Designing a nanobody against prophage pi2 protein 07

The target is prophage pi2 protein 07 from Sporolactobacillus.

Target sequence: MENVQIILNEKFLQAEVQKLIRAEMVWWHMDDLRAKTGKSQNWLKDNILYQPRFRKELETFTHFPESQGDKWCFIADKMEQFLKLHFRDIFVQEECKVRRLG

Starting nanobody, numbered sequentially along its chain: QVQLVESGGGLVQAGGSLRLSCAASGSIRYIIRMGWYRQAPGKQRELVATISFVGRTKYADSVKGRFTISRDNAKNTVYLQMNSLKPEDTAVYYCRHDVDQGDEFETYWGQGTQVTVSS

This is the structural model for those sequences.
Amino acid sequence: MENVQIILNEKFLQAEVQKLIRAEMVWWHMDDLRAKTGKSQNWLKDNILYQPRFRKELETFTHFPESQGDKWCFIADKMEQFLKLHFRDIFVQEECKVRRLG
Amino acid sequence: QVQLVESGGGLVQAGGSLRLSCAASGSIRYIIRMGWYRQAPGKQRELVATISFVGRTKYADSVKGRFTISRDNAKNTVYLQMNSLKPEDTAVYYCRHDVDQGDEFETYWGQGTQVTVSS
Repeated sequence: MENVQIILNEKFLQAEVQKLIRAEMVWWHMDDLRAKTGKSQNWLKDNILYQPRFRKELETFTHFPESQGDKWCFIADKMEQFLKLHFRDIFVQEECKVRRLG
Repeated sequence: QVQLVESGGGLVQAGGSLRLSCAASGSIRYIIRMGWYRQAPGKQRELVATISFVGRTKYADSVKGRFTISRDNAKNTVYLQMNSLKPEDTAVYYCRHDVDQGDEFETYWGQGTQVTVSS
């Protein structure tokens, strides 16, 4: 007769708890956006957040920091929809490298 | 590094107008806020106007309706259009930029430009 013990790895448990917390958040900060996209803070700034072509749409659901100590804040559902809708448009700079001049 | 160069100051009669400019040069990633401050002799430096990355403006009560701040992102330049100038607007005007350099925010100031309004 064997006793079966389930041993939870602390790192695994921590990761699962973080997933549950993010699934219920109404607002995201930069760390949440990084976790959801797998991109660095600077990549997100350079390719999405400070891109002029996205500014008017982003400002409807994004708080842009205005001073030191002020943090990015996003409406979670809106940012997720934005990322899905604009996935190809976010990577359009790769296509511009191969575009003919004229 | 980043250098701010102000221009457009000078002597003007009351009721007149001036336009200040402040251009930023150097290694700048993203300017998140631009602003104008002023300091009259014997007084503390005070906020005149700011404009954020998304274009939100704020003004000191003493200049509302007379001054207009605007920015040109392509030139990293902020402007202050000053209309209906009064002698009490006489001061050294300082430009300020708050910059997101990626890993940290930085604040830069210009050297100042004199505005003198004669009665």

All structures and changes in binding described here are computed predictions, not measurements.

1. Q: What do F53I in the binder's CDR2 and F105I in its CDR3 do? A: They are predicted to improve binding and are carried forward. Binder Ile53 still rests against target Tyr50 and Phe64 but leaves Arg55, while binder Ile105 keeps target Ser67 and Gln68 but leaves Pro65. Binder Val54 also loses its backbone hydrogen bond to target Arg55. These losses do not explain the gain.

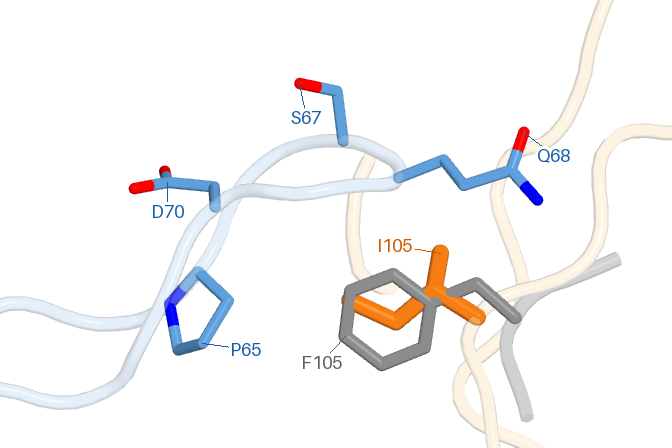
F105I near target Pro65, Ser67 and Gln68, with the old side chain gray, the new one orange and target residues blue. Only one of the repeated predictions is pictured each time, with dashes for its possible hydrogen bonds; only those that persist from model to model count as bonds in the text.

2. Q: What if V54R, D100S and I105L are added? A: Predicted binding is much weaker than for the best design so far, so they are dropped. The variant cannot be placed reliably. Binder Val54 had touched target Glu59 and Phe64, and binder Asp100 had formed a salt bridge with target Lys45 and a hydrogen bond with target Tyr50. Serine cannot supply that charge, which is one possible cause.

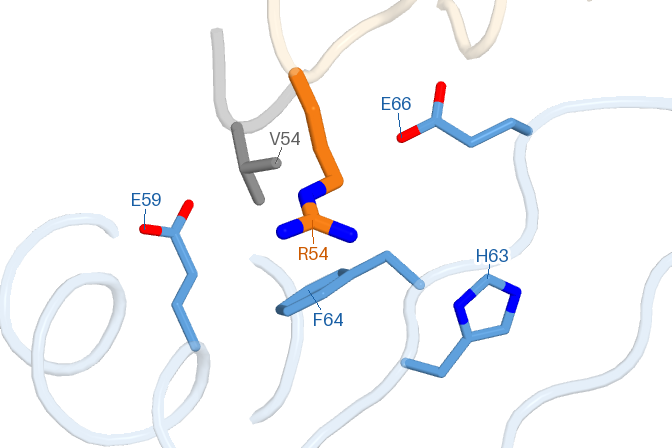
V54R near target Glu59 and Phe64.

3. Q: How do Y30Q in CDR1 and I53E fare? A: The calculation strongly disfavors them. Binder Gln30 touches target Tyr50 but lacks the old hydrogen bond to target Asp46. Binder Glu53 trades packing against target Tyr50 and Phe64 for a salt bridge with Arg55, and binder Arg56 switches from target Glu66 to Glu59. A charge pair may be poor compensation for uncovering aromatic rings.

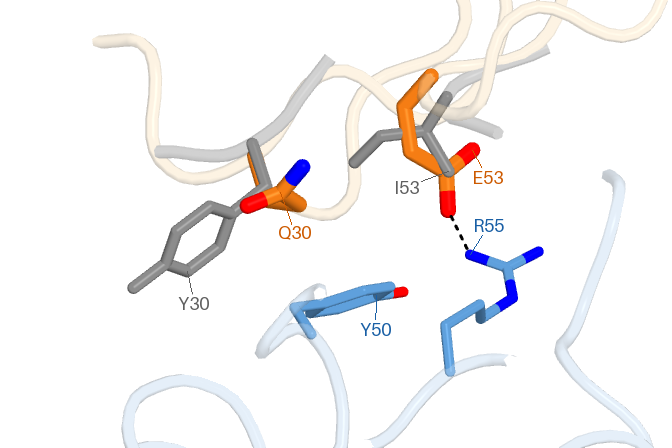
I53E and Y30Q near target Tyr50 and Arg55, with the old binder laid onto the new pose.

4. Q: What about Y30S with S52A? A: They are expected to reduce affinity greatly. Binder Ala52 touches target Glu66 as serine did, and binder Ser30 still meets target Tyr50. The hydrogen bond to target Asp46 is gone again, suggesting that the long reach of binder Tyr30 matters.

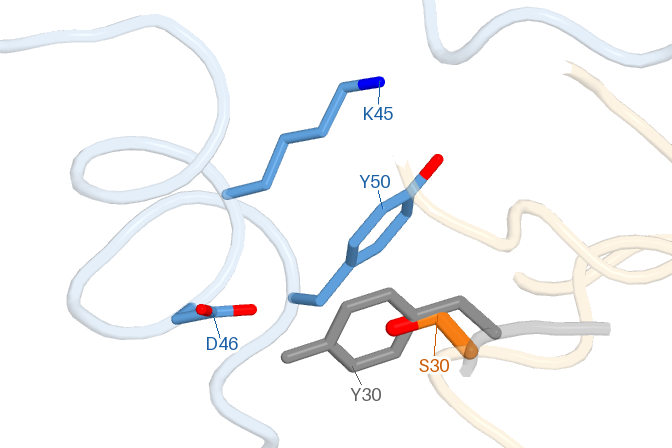
Y30S near target Asp46 and Tyr50.

5. Q: What follows from S52T and R56Y in CDR2? A: Predicted binding is about the same, and the best design so far stays. Binder Thr52 remains against target Glu66, whereas binder Tyr56 gives up the salt bridge to it and finds no lasting partner. Binder Asp98 gains contact with target Ser67. The bridge seems dispensable, unless the other changes offset its loss.

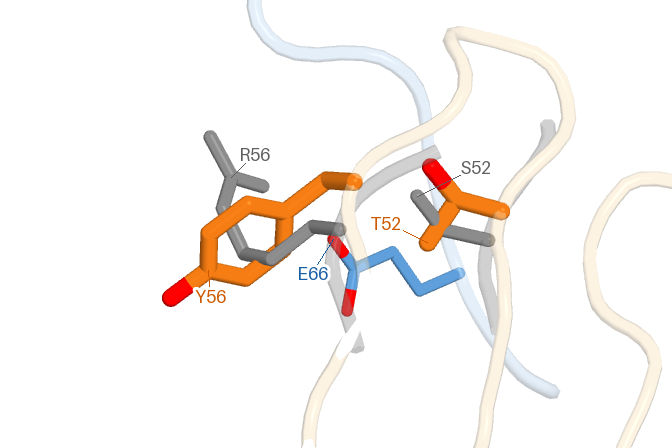
S52T and R56Y near target Glu66.

6. Q: How does the design respond to I32Y and I53A? A: They are predicted to impair binding severely. No trustworthy arrangement of the complex emerges. Both binder isoleucines had lain against target Tyr50, so tyrosine may crowd that site while alanine leaves a gap.

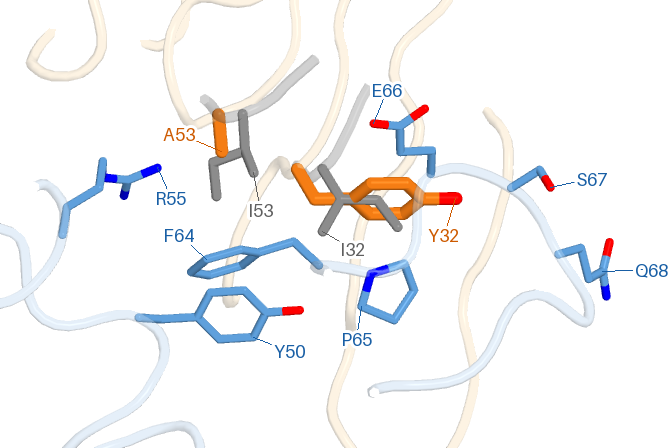
I32Y and I53A near target Tyr50, Phe64 and Glu66.

7. Q: What happens with I32V and D100R? A: Predicted binding is far weaker, and the binder's placement is uncertain. Valine only trims the side chain that met target Tyr50 and Glu66. Arginine reverses the charge facing target Lys45, making it the likelier cause.

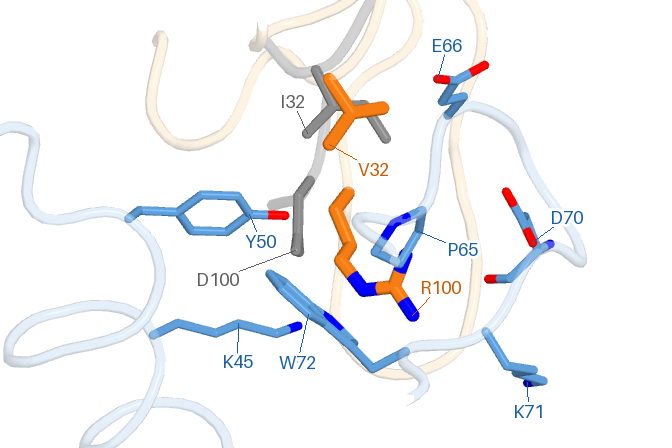
D100R and I32V near target Lys45, Tyr50 and Glu66, with the variant laid onto the earlier design's pose.

8. Q: What if CDR1 takes R29I, Y30T and I32Y together? A: The set is heavily disfavored by the calculation. New contacts cannot be assigned with confidence. Binder Arg29 had a salt bridge and binder Tyr30 a hydrogen bond to target Asp46, so replacing both plausibly leaves that acid without partners.

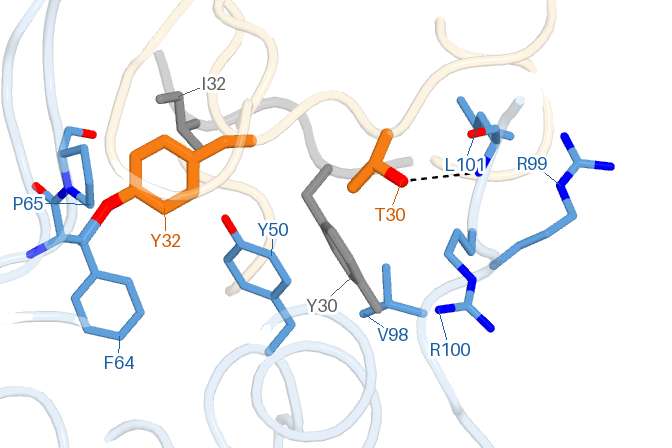
I32Y and Y30T near target Tyr50, Phe64 and Pro65.

9. Q: How do D98P and I105V in CDR3 compare with the best design so far? A: They are expected to reduce affinity sharply. The binder shifts, its Pro98 meeting target Glu66 and its Val105 forming a backbone hydrogen bond with target Gln68. Other polar contacts appear, but binder Ile32 and Arg33 stop packing against target Glu66, and binder Ile53 leaves target Tyr50. Proline's rigid backbone may reshape the loop.

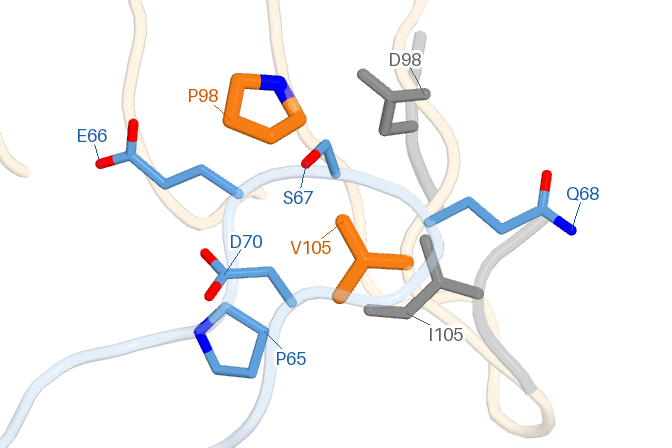
I105V and D98P near target Pro65, Glu66, Ser67 and Gln68.

10. Q: What comes of S52N and V54N? A: Predicted binding is stronger, and this becomes the best design so far. Binder Asn52 adds a hydrogen bond to target Glu66. Binder Asn54 adds one to target Arg55 while staying against Glu59 and Phe64. Compact neutral amides seem to suit this patch of mixed charge, even though binder Arg56 loses its salt bridge to target Glu66.

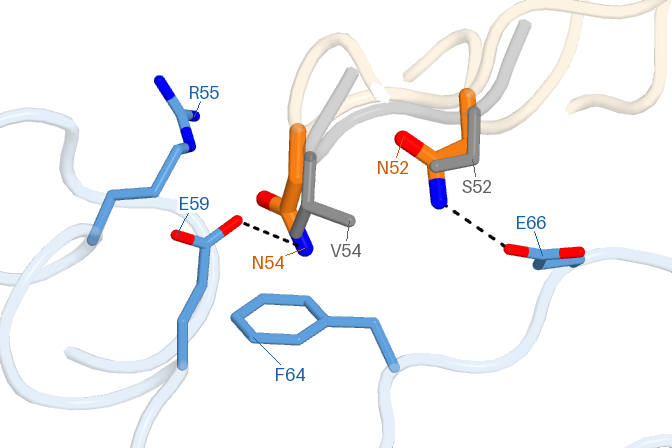
V54N and S52N near target Arg55, Glu59, Phe64 and Glu66.

11. Q: What do D100T and I105F do to this design? A: They are predicted to impair binding greatly, and the complex has no dependable geometry. The starting binder accommodated Phe105, so suspicion falls on binder Thr100, which cannot form a salt bridge with target Lys45.

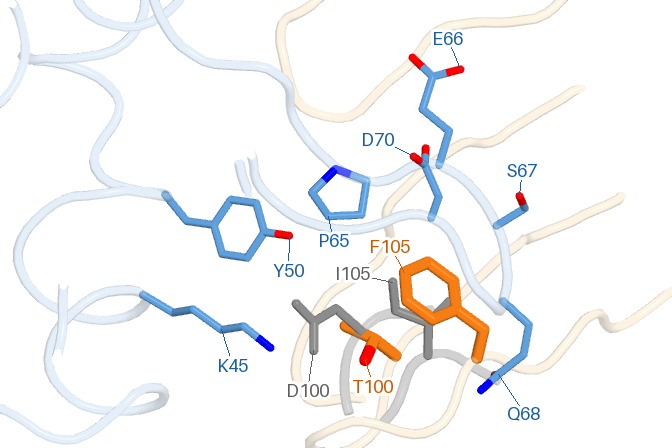
I105F and D100T near target Lys45, Tyr50, Pro65 and Ser67.

12. Q: How do R29A, R33Q and D100E fare? A: The calculation strongly disfavors them and settles on no clear binding mode. Alanine removes the charge that paired with target Asp46, and glutamine replaces an arginine beside target Glu66. Binder Glu100 keeps its charge but may be too long, though these effects cannot be separated.

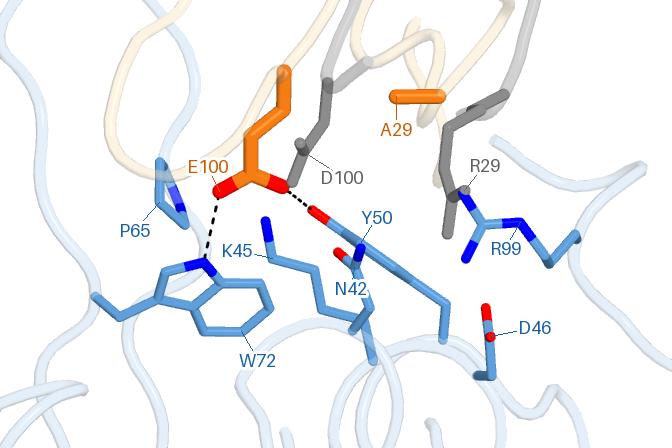
D100E and R29A near target Lys45, Asp46 and Tyr50.

13. Q: What about R29H, N54Y and D98R? A: Predicted binding is much weaker. Binder His29 loses the salt bridge to target Asp46 and bonds with target Leu101, backbone to backbone. Binder Tyr54 and Arg98 form hydrogen bonds to the backbones of target Leu49 and Glu66, respectively. The binder shifts, and its Ile32, Arg33 and Asn52 lose interactions with target Glu66, perhaps displaced by the bulkier side chains.

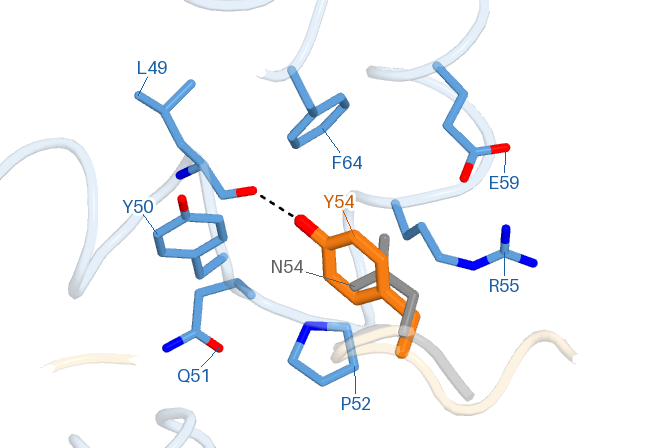
N54Y near target Leu49, Tyr50, Arg55 and Phe64, with the old binder laid onto the new pose.

14. Q: What if CDR3 receives D98H and D100V? A: The pair is expected to reduce affinity substantially. Binder His98 gains a hydrogen bond to the backbone of target Glu66, but binder Val100 only grazes target Lys45 and Tyr50. Binder Asn54 also loses its bond to target Arg55. Losing the polar contacts of binder Asp100 probably outweighs the new bond.

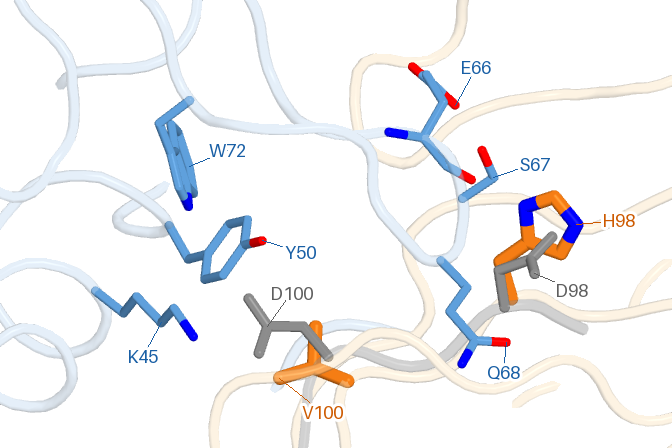
D100V and D98H near target Lys45, Tyr50 and Glu66.

15. Q: How does the design take N52R, N54R and I105V? A: They are predicted to impair binding severely. Binder Arg52 and Arg54 form salt bridges with target Glu66 and Glu59, respectively, but the latter arginine also sits near the positive target Arg55. The binder moves, and its Ile53 comes off target Tyr50. Repulsion and lost packing may cost more than the bridges return.

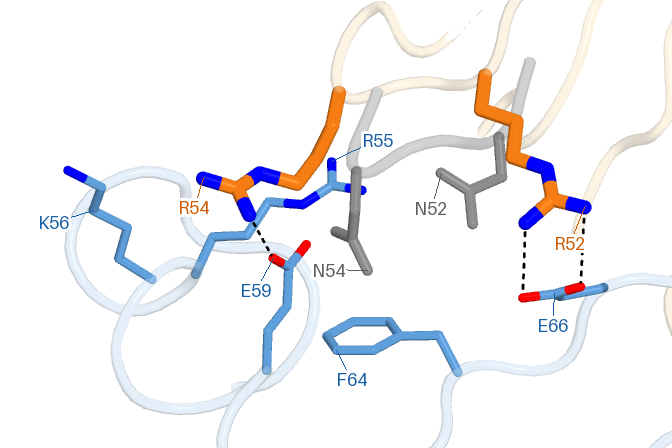
N54R and N52R near target Arg55, Glu59 and Glu66.

16. Q: What results from I32V, R33L and D98N? A: They are expected to enhance affinity and are kept. Binder Val32 still meets target Tyr50 and Glu66, and binder Leu33 stays against that glutamate. Binder Asn98 trades contact with target Ser67 for a hydrogen bond to the backbone of target Glu66. Arginine and histidine bonded there too in disfavored variants, so this bond alone is not enough, and removing a negative charge without adding bulk may help. Elsewhere, binder Arg29 gains a hydrogen bond to target Asn42, and binder Ile105 swaps target Gln68 for Glu66.

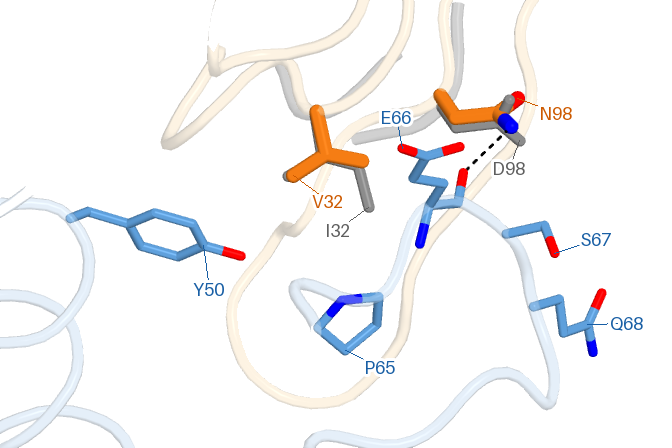
I32V and D98N near target Tyr50, Glu66 and Ser67.

The best design overall comes from round 16 and carries I32V, R33L, S52N, F53I, V54N, D98N and F105I. Its predicted binding is far stronger than the starting nanobody's, and its interface is modelled with confidence.

Final sequence: QVQLVESGGGLVQAGGSLRLSCAASGSIRYIVLMGWYRQAPGKQRELVATININGRTKYADSVKGRFTISRDNAKNTVYLQMNSLKPEDTAVYYCRHNVDQGDEIETYWGQGTQVTVSS

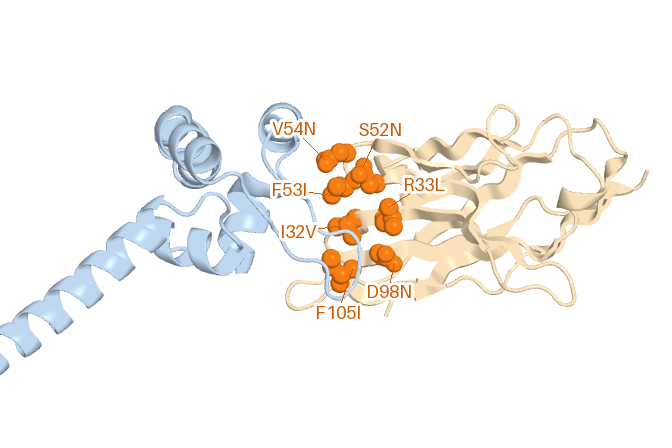
The whole final complex, with the target pale blue, the binder pale orange and side chains that differ from the start as orange spheres.

What does this target want from a binder? Mutations always came in groups, so preferences at single positions are inferences. The predictions most consistently favor aspartate at binder position 100, holding target Lys45 and Tyr50: every variant replacing it, even with glutamate, is strongly disfavored. Nearby, the backbone of binder Gly102, never varied, bonds to target Gln41 and Lys45. The predictions also favor keeping binder Arg29 and Tyr30 as partners for target Asp46.

Branched aliphatic side chains are favored at binder positions 32 and 53 around target Tyr50, with the latter also covering target Phe64, and at binder positions 33 and 105 along the target loop containing Glu66. Asparagine is favored at binder positions 52 and 98, bonding to target Glu66, and at binder position 54, between target Arg55 and Glu59. Binder position 56 appears more tolerant.

The predictions argue against tyrosine at binder position 32, alanine or glutamate at 53, large side chains at 54, and proline or bulky residues at 98. They give little reason to seek new salt bridges at the expense of packing against target Tyr50.